The surface this binder covers is a short helix on the target and the loops around it. A leucine and a tryptophan project from the helix side by side, with prolines and a tyrosine nearby and several backbone carbonyls within reach of a hydrogen bond donor. The target is a bacterial 4Fe-4S dicluster domain-containing protein, and the binder is a helical minibinder of 89 residues. All structures and binding effects described here come from computation, and none has been measured.

Target sequence: MEANKSRSLMPEIYVSRNRCKRCGVCIELCPSHVYVASEEGYPEPRNIEKCTQCQLCELWCPDYAIEIEVHEDER

Starting binder: SRREKILVIEVLEEMLRTDEPREMLRMVRRARRRIRMAELRMILMSVRMGVMIVLRLQRAGSSDADDMMRYVRMVMRRIIRMLRRQLQQ

Co-folded model of the target and the binder:
């Protein structure tokens, strides 16, 4: 009742700067606007609380730079 | 639902057996009418967008069309792999 189980289930997002070519696809694709570009152009998950775990950014990254760890209760 | 994930896998596997973007678009449209889960509908919409880009590049005579099709097919395989892992839960 006071505790909302869904509030504790945020995904973990990893962005590999080694692989990322800063194309911006993930930033524009994300329907929840989770990412903001860093000064260098890398995606930073600044609004991770808005993530719906749709995995589109991971699926569509041409450089395999994004990995999302989905928490158990979302499966 | 499990049923809807299986349907998406089957449609994507059928799409991987053809090289024709117009046929792929028809398959995606039919599948979307049967999928109610929002995440799966978004995944299918993203695939539809990728295939539409391939078709546009082909009609323009662009040499990028083959590269784009290869990229879209790679994404389709990623989706299948992801959904199969989820079904093993």
């Amino acid at each position: 009742m006071e505790a909302n189980k869904s509030r504790s289930l945020m995904p973990e997002i990893y962005v590999s700067r080694n692989r990322c070519k800063r194309c911006g696809v993930c930033i524009e694709l994300c329907p929840s606007h989770v990412y903001v570009a860093s000064e260098e152009g890398y995606p930073e998950p600044r609004n991770i609380e808005k993530c719906t775990q749709c995995q589109l950014c991971e699926l569509w990254c041409p450089d395999y730079a994004i990995e999302i760890e989905v928490h158990e209760d979302e499966r | 639902s499990r049923r809807e994930k299986i349907l998406v896998i089957e449609v994507l596997e059928e799409m991987l057996r053809t090289d024709e973007p117009r046929e792929m678009l028809r398959m995606v449209r039919r599948a979307r009418r049967r999928i109610r889960m929002a995440e799966l509908r978004m995944i299918l919409m993203s695939v539809r967008m990728g295939v539409m880009i391939v078709l546009r590049l082909q009609r323009a005579g662009s040499s990028d069309a083959d590269d784009m099709m290869r990229y879209v097919r790679m994404v389709m395989r990623r989706i299948i792999r992801m959904l199969r892992r989820q079904l093993q839960q």

At the outset, the binder engages the target with its third and fourth helices. From helix 3, Met42 rests on the target's Pro31, Ile43 lies against Leu59, and Ser46 hydrogen bonds to Trp60. Helix 4 lays a row of side chains, from Tyr71 to Met82, across the target's Gln55, Leu59, Trp60, Pro62 and Tyr64. Each step below alters the reference, meaning the best design so far, and is judged against it. Replacements are always in the binder.

The first step combines R78W and I79W in helix 4. Arg78 donates hydrogen bonds to the backbone of the target's Glu58, Leu59 and Cys61 while lying against Leu59 and Tyr64, and Ile79 also touches Leu59. The pair is predicted to diminish binding, and it is dropped. Neither tryptophan can be placed with confidence. Two bulky rings may be too much for the space around Leu59, and the arginine's hydrogen bonding is at stake too, but this step cannot divide the blame.

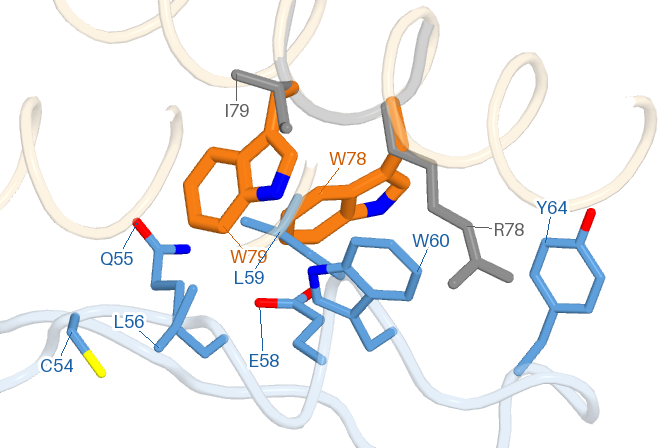
R78W and I79W laid onto the earlier design's pose near Leu59, Trp60 and Tyr64, with old side chains in gray, new ones in orange and target residues in blue. The close-ups each come from a single predicted structure, whose polar contacts are dashed; the text counts only contacts that most of the models share.

Next comes E39R in helix 3, where the glutamate only grazes the target's Thr52. This variant scores above the starting design and becomes the reference. Arg39 settles against the target's Cys54, so a likely explanation is that the longer side chain reaches surface the glutamate left unused. Removing a negative charge may also contribute.

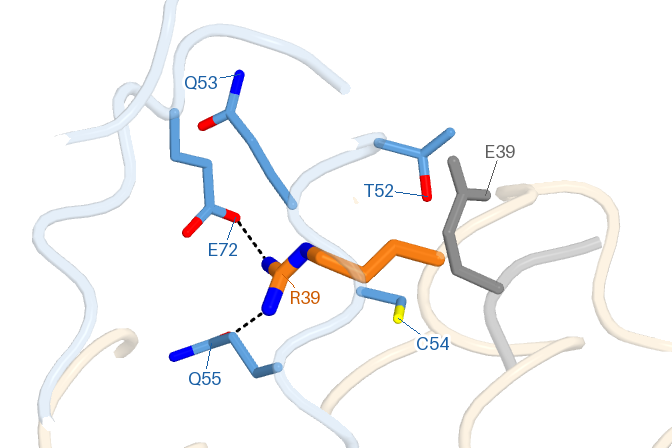
E39R beside the target's Thr52, Cys54 and Gln55.

M82W replaces a helix 4 methionine that lies across the target's Gln55 and Leu59. The calculation disfavors it, and Met82 stays. The modelled arrangement is too uncertain to assign contacts to the tryptophan. Methionine can bend to follow a surface, and a broad, rigid ring presumably fits this spot less easily.

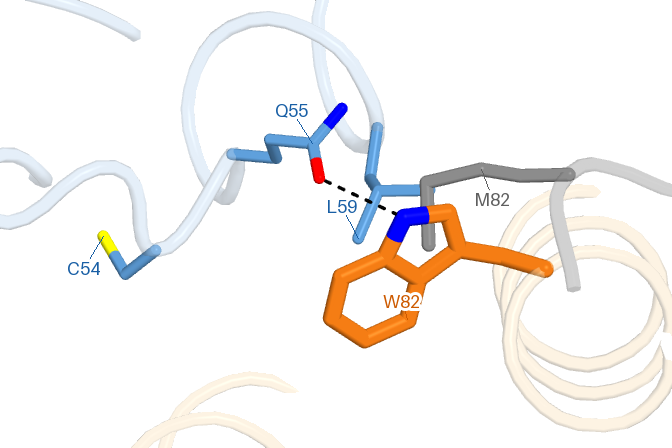
M82W with the target's Cys54, Gln55 and Leu59.

The following step pairs R78K with Q86R. In the reference, Arg78 hydrogen bonds to the backbone of the target's Leu59 and Cys61 and touches Leu59 and Tyr64, while Gln86, farther along helix 4, just brushes Gln55. Predicted binding is about the same, so neither replacement is kept. Lys78 bonds to the backbone of Glu58, Leu59 and Cys61 and preserves the packing, and Arg86 forms a hydrogen bond to Gln55. Lysine appears able to do the arginine's job, as it too carries a positive donor on a long stalk, although opposing effects of the two replacements could be cancelling.

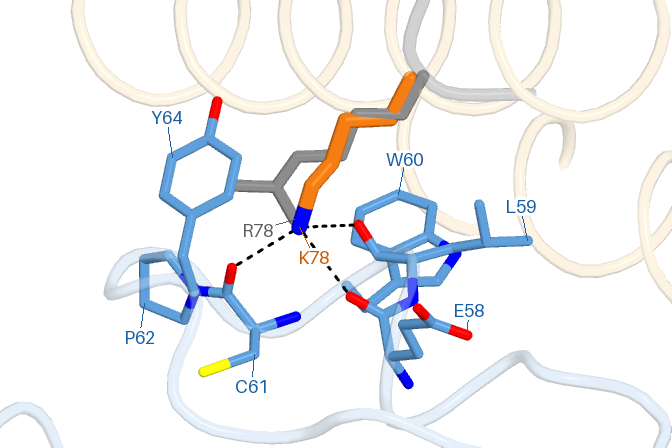
R78K among the target's Glu58, Leu59, Cys61 and Tyr64.

Y71F and M82H then go in together. Tyr71 rests on the target's Trp60 and Pro62 and hydrogen bonds to the Trp60 backbone, while Met82 touches Gln55 and Leu59. The variant is predicted to bind worse and is set aside. Phe71 keeps the ring contacts but has no hydroxyl to make the hydrogen bond. His82 stays against Leu59 and forms a hydrogen bond to Gln55. The lost backbone bond is a plausible cost, but so is exchanging methionine for a polar ring, and the two cannot be separated here.

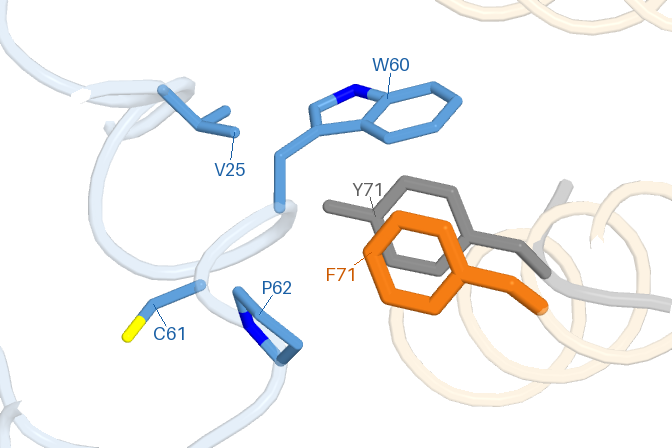
Y71F next to the target's Val25, Trp60 and Pro62.

Now R78W is tried alone, replacing the arginine that bonds to the backbone of the target's Leu59 and Cys61 and leans on Leu59 and Tyr64. It scores far below the reference, and Arg78 is retained. Again there is no reliable placement for the tryptophan. Carbonyls at the end of a helix lack their usual hydrogen bond partners and welcome a positive donor. Arginine and lysine can both supply one, whereas a stiff, neutral indole probably cannot reach in the same way.

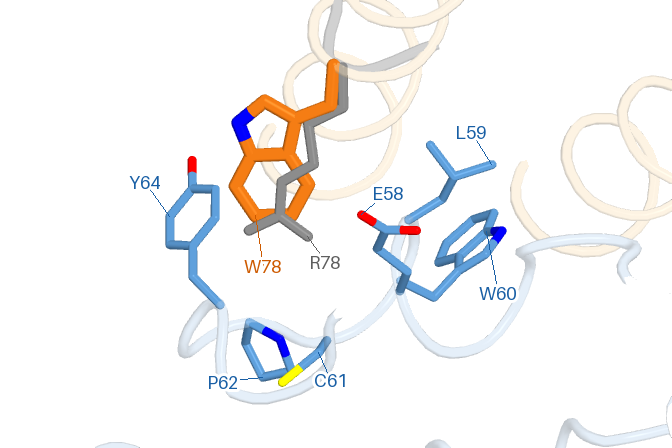
R78W laid onto the earlier design's pose, with the target's Glu58, Leu59, Cys61 and Tyr64.

With Y71W, the residue exchanged is the tyrosine that covers the target's Trp60 and Pro62 and bonds to the Trp60 backbone. The replacement is expected to help, and it joins the reference. Trp71 maintains those interactions and extends to the target's Val25. Tryptophan seems to suit the site because its ring NH can stand in for the tyrosine hydroxyl while its larger face covers more nonpolar surface.

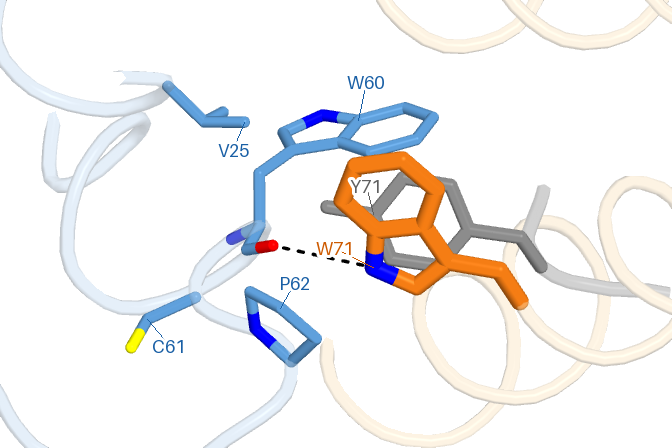
Y71W against the target's Val25, Trp60 and Pro62.

One turn along the helix, M74F replaces a methionine that touches the target's Tyr64. The calculation finds little to choose between them, and Met74 remains. Phe74 meets the same tyrosine and picks up no other partner, which suggests that either hydrophobic side chain will serve.

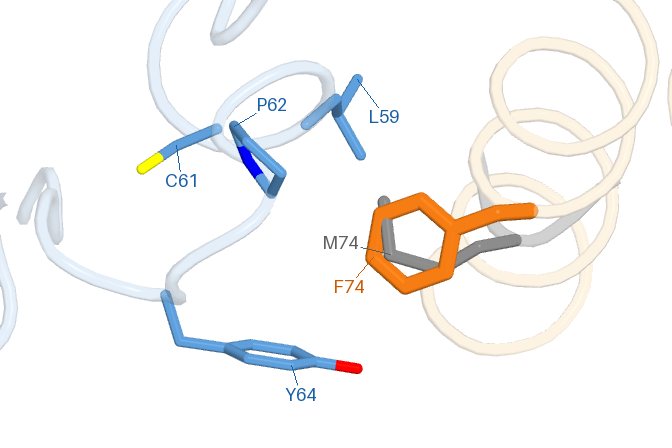
M74F near the target's Pro62 and Tyr64.

Back in helix 3, R39A shortens the arginine, which in the current reference lies against the target's Cys54 and hydrogen bonds to Gln55. The change is expected to hurt and is not carried forward. Ala39 has no consistent contact with the target, supporting the idea that this position needs some reach to be useful.

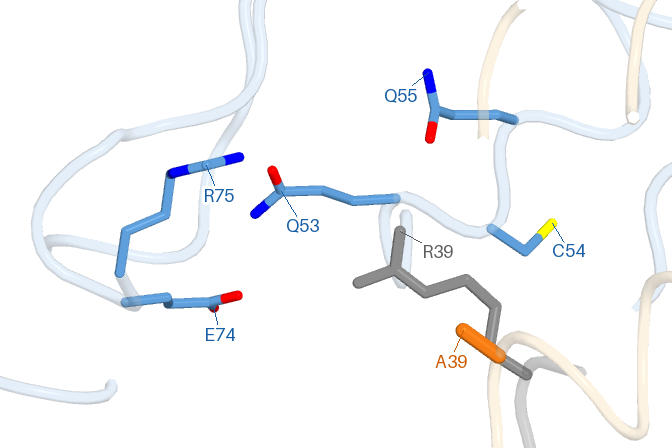
R39A with the target's Cys54, Gln55 and Arg75.

W71E puts a glutamate in place of the tryptophan that spans the target's Val25, Trp60 and Pro62 and bonds to the Trp60 backbone. This variant is predicted to bind far worse, so Trp71 stays. Where the glutamate would sit is uncertain. It has no ring to cover the nonpolar patch and, when charged, no hydrogen to offer a carbonyl, so it probably forfeits both of the tryptophan's roles.

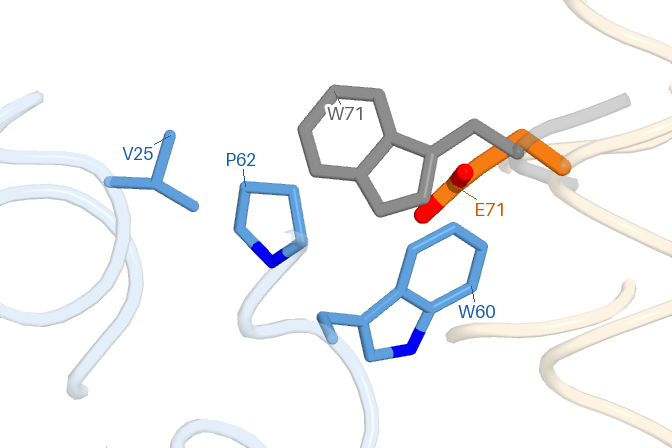
W71E facing the target's Val25, Trp60 and Pro62.

Near the binder's C-terminus, Q86E alters the glutamine that makes only glancing contact with the target's Gln55. It is favored by the calculation and is adopted. Glu86 lies against the target's Arg75 and forms a salt bridge with it, which is the likeliest source of the gain. Other contacts shift as well. The binder's Ser46 now touches Leu56 and its Arg78 hydrogen bonds to Tyr64, while Arg39 loses its contact with Cys54.

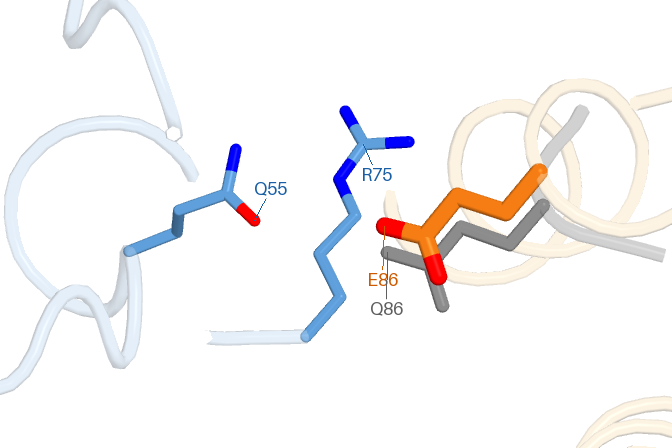
Q86E with the target's Gln55 and Arg75.

The next step combines L12A in helix 1 with R48H in helix 3. Neither original residue is in regular contact with the target. Together the replacements are predicted to boost binding, and both enter the reference. Ala12 and His48 make no lasting target contacts either. Elsewhere, the binder's Arg39 regains Cys54, Met42 loses a contact with Leu56, and Arg78 gives up its hydrogen bond to Tyr64. These shifts do not explain the result, and neither replacement can be credited alone.

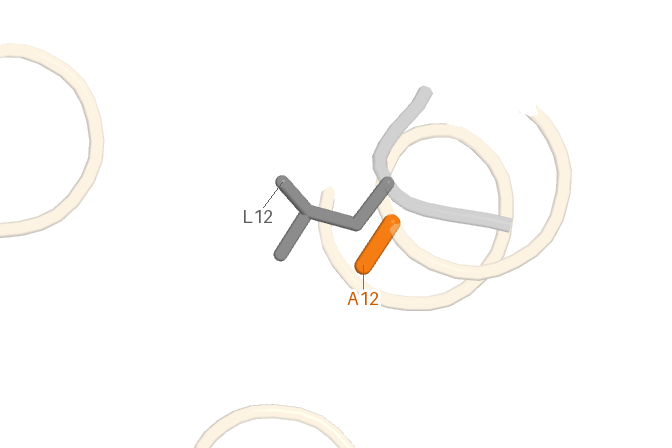
L12A, with no target residue close enough to be drawn.

M68H changes a helix 4 methionine that touches the target's Trp60. It scores about level with the reference and is left out. His68 has no dependable contact with the target, so the methionine's touch on Trp60 seems to contribute little.

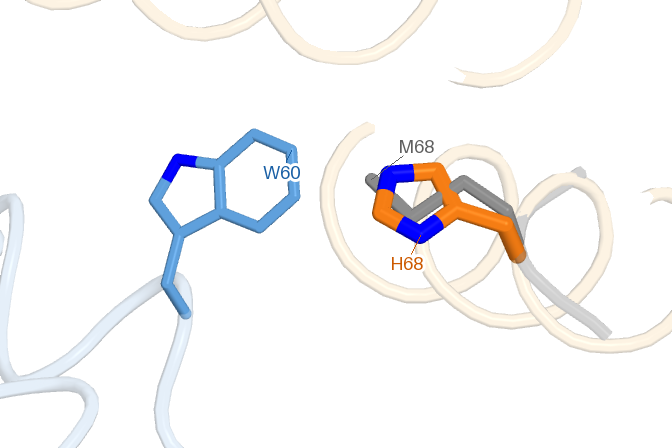
M68H near the target's Trp60.

In M42Y, a tyrosine takes over from the helix 3 methionine resting on the target's Pro31. The calculation disfavors the replacement, and Met42 is kept. Tyr42 touches both Pro31 and Cys54, so the contacts alone do not account for the decline. A flexible, nonpolar chain may simply fit here more comfortably than a rigid ring with a polar tip.

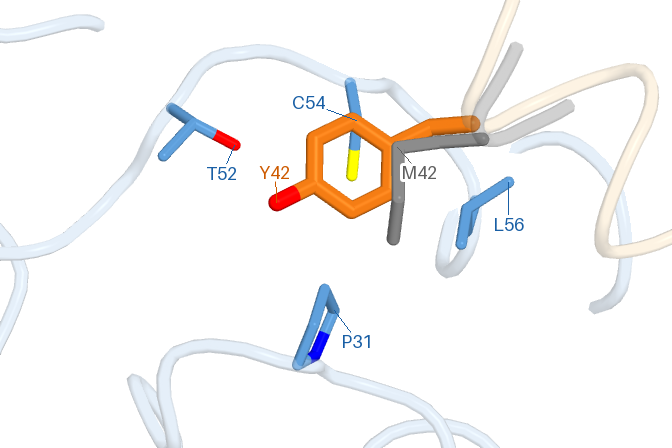
M42Y beside the target's Pro31, Cys54 and Leu56.

R39L revisits the arginine that touches the target's Cys54 and hydrogen bonds to Gln55. The variant scores below the reference and is discarded. Leu39 contacts Cys54 and Arg75 but cannot make the hydrogen bond. Meanwhile the binder's Ser46 loses Leu56, and the salt bridge from Glu86 to Arg75, which comes and goes between models, reappears. Leucine's contacts apparently do not make up for what the arginine provided.

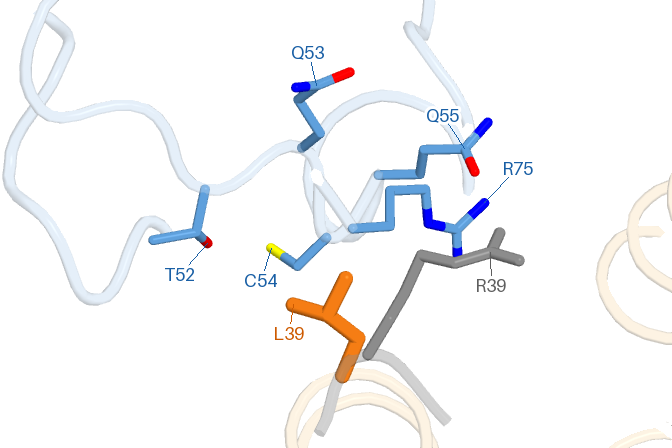
R39L among the target's Cys54, Gln55 and Arg75.

R39F replaces that same arginine, with its Cys54 contact and Gln55 hydrogen bond. It is predicted to bind better and becomes the reference. Phe39 lies against the target's Arg75, showing that neither a positive charge nor the Gln55 bond is essential here. An aromatic face can pair with an arginine through a cation-pi interaction, which could explain why it outscores leucine. The gain comes despite like charges drawing close, as the binder's Lys5 approaches Arg75 and its Glu86 comes up against the target's Glu72.

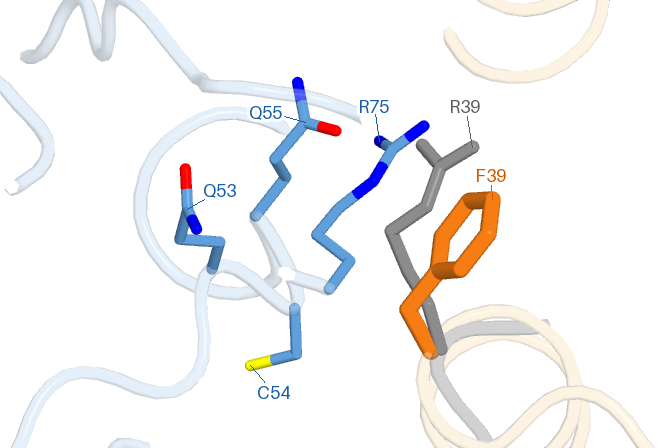
R39F with the target's Cys54, Gln55 and Arg75.

F39D swaps the phenylalanine resting on the target's Arg75 for an aspartate. This is expected to hurt a great deal, and Phe39 stays. Asp39 holds no stable contact with the target, and the like-charge approaches of Lys5 and Glu86 disappear, along with the packing of Glu86 against Glu72. An acid might seem a natural partner for Arg75, but aspartate is probably too short to reach it and offers little surface for packing.

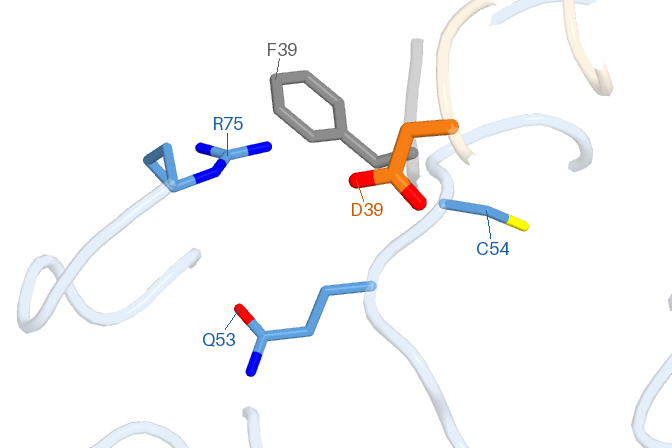
F39D near the target's Gln53, Cys54 and Arg75.

The best design overall is therefore the reference established by R39F. Relative to the start it carries L12A, E39F, R48H, Y71W and Q86E. It is predicted to bind far better than the starting design, and its interface is modelled with confidence.

Final binder: SRREKILVIEVAEEMLRTDEPREMLRMVRRARRRIRMAFLRMILMSVHMGVMIVLRLQRAGSSDADDMMRWVRMVMRRIIRMLRRELQQ

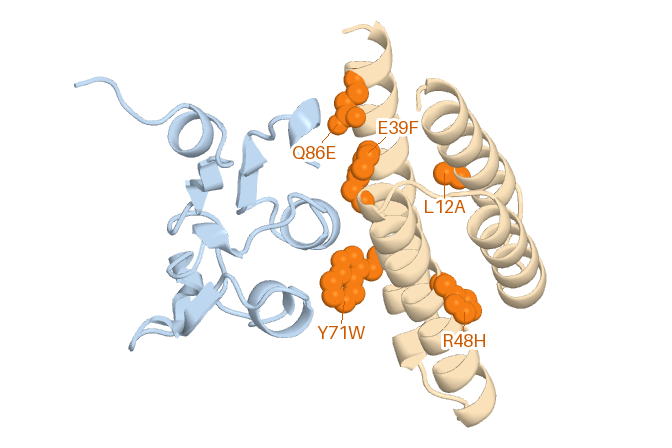
The whole final complex, with the target in pale blue, the binder in pale orange and the side chains that differ from the start as orange spheres.

The predictions favor a binder that covers the target's Leu59 and Trp60 with modest nonpolar side chains, here Ile43, Val72, Val75 and Ile79, with Ser46 hydrogen bonding to Trp60. Those residues were not varied individually, so their importance is inferred from the structure. The clearest preferences lie beside them. Position 71 does best with a large aromatic that can donate a hydrogen bond, covering the target's Val25, Trp60 and Pro62. Position 78 calls for a long, positive donor, arginine or probably lysine, to meet the backbone of Glu58, Leu59 and Cys61.

At the edge of the site, the calculation favors engaging the target's Arg75 with phenylalanine at binder position 39 and glutamate at 86. Flexible methionines are preferred to the rings tried at 42 and 82, while 68 and 74 appear more forgiving. The choices to avoid, on these predictions, are tryptophan at 78 or 82, tyrosine at 42, glutamate at 71, and small, acidic or leucine side chains at 39.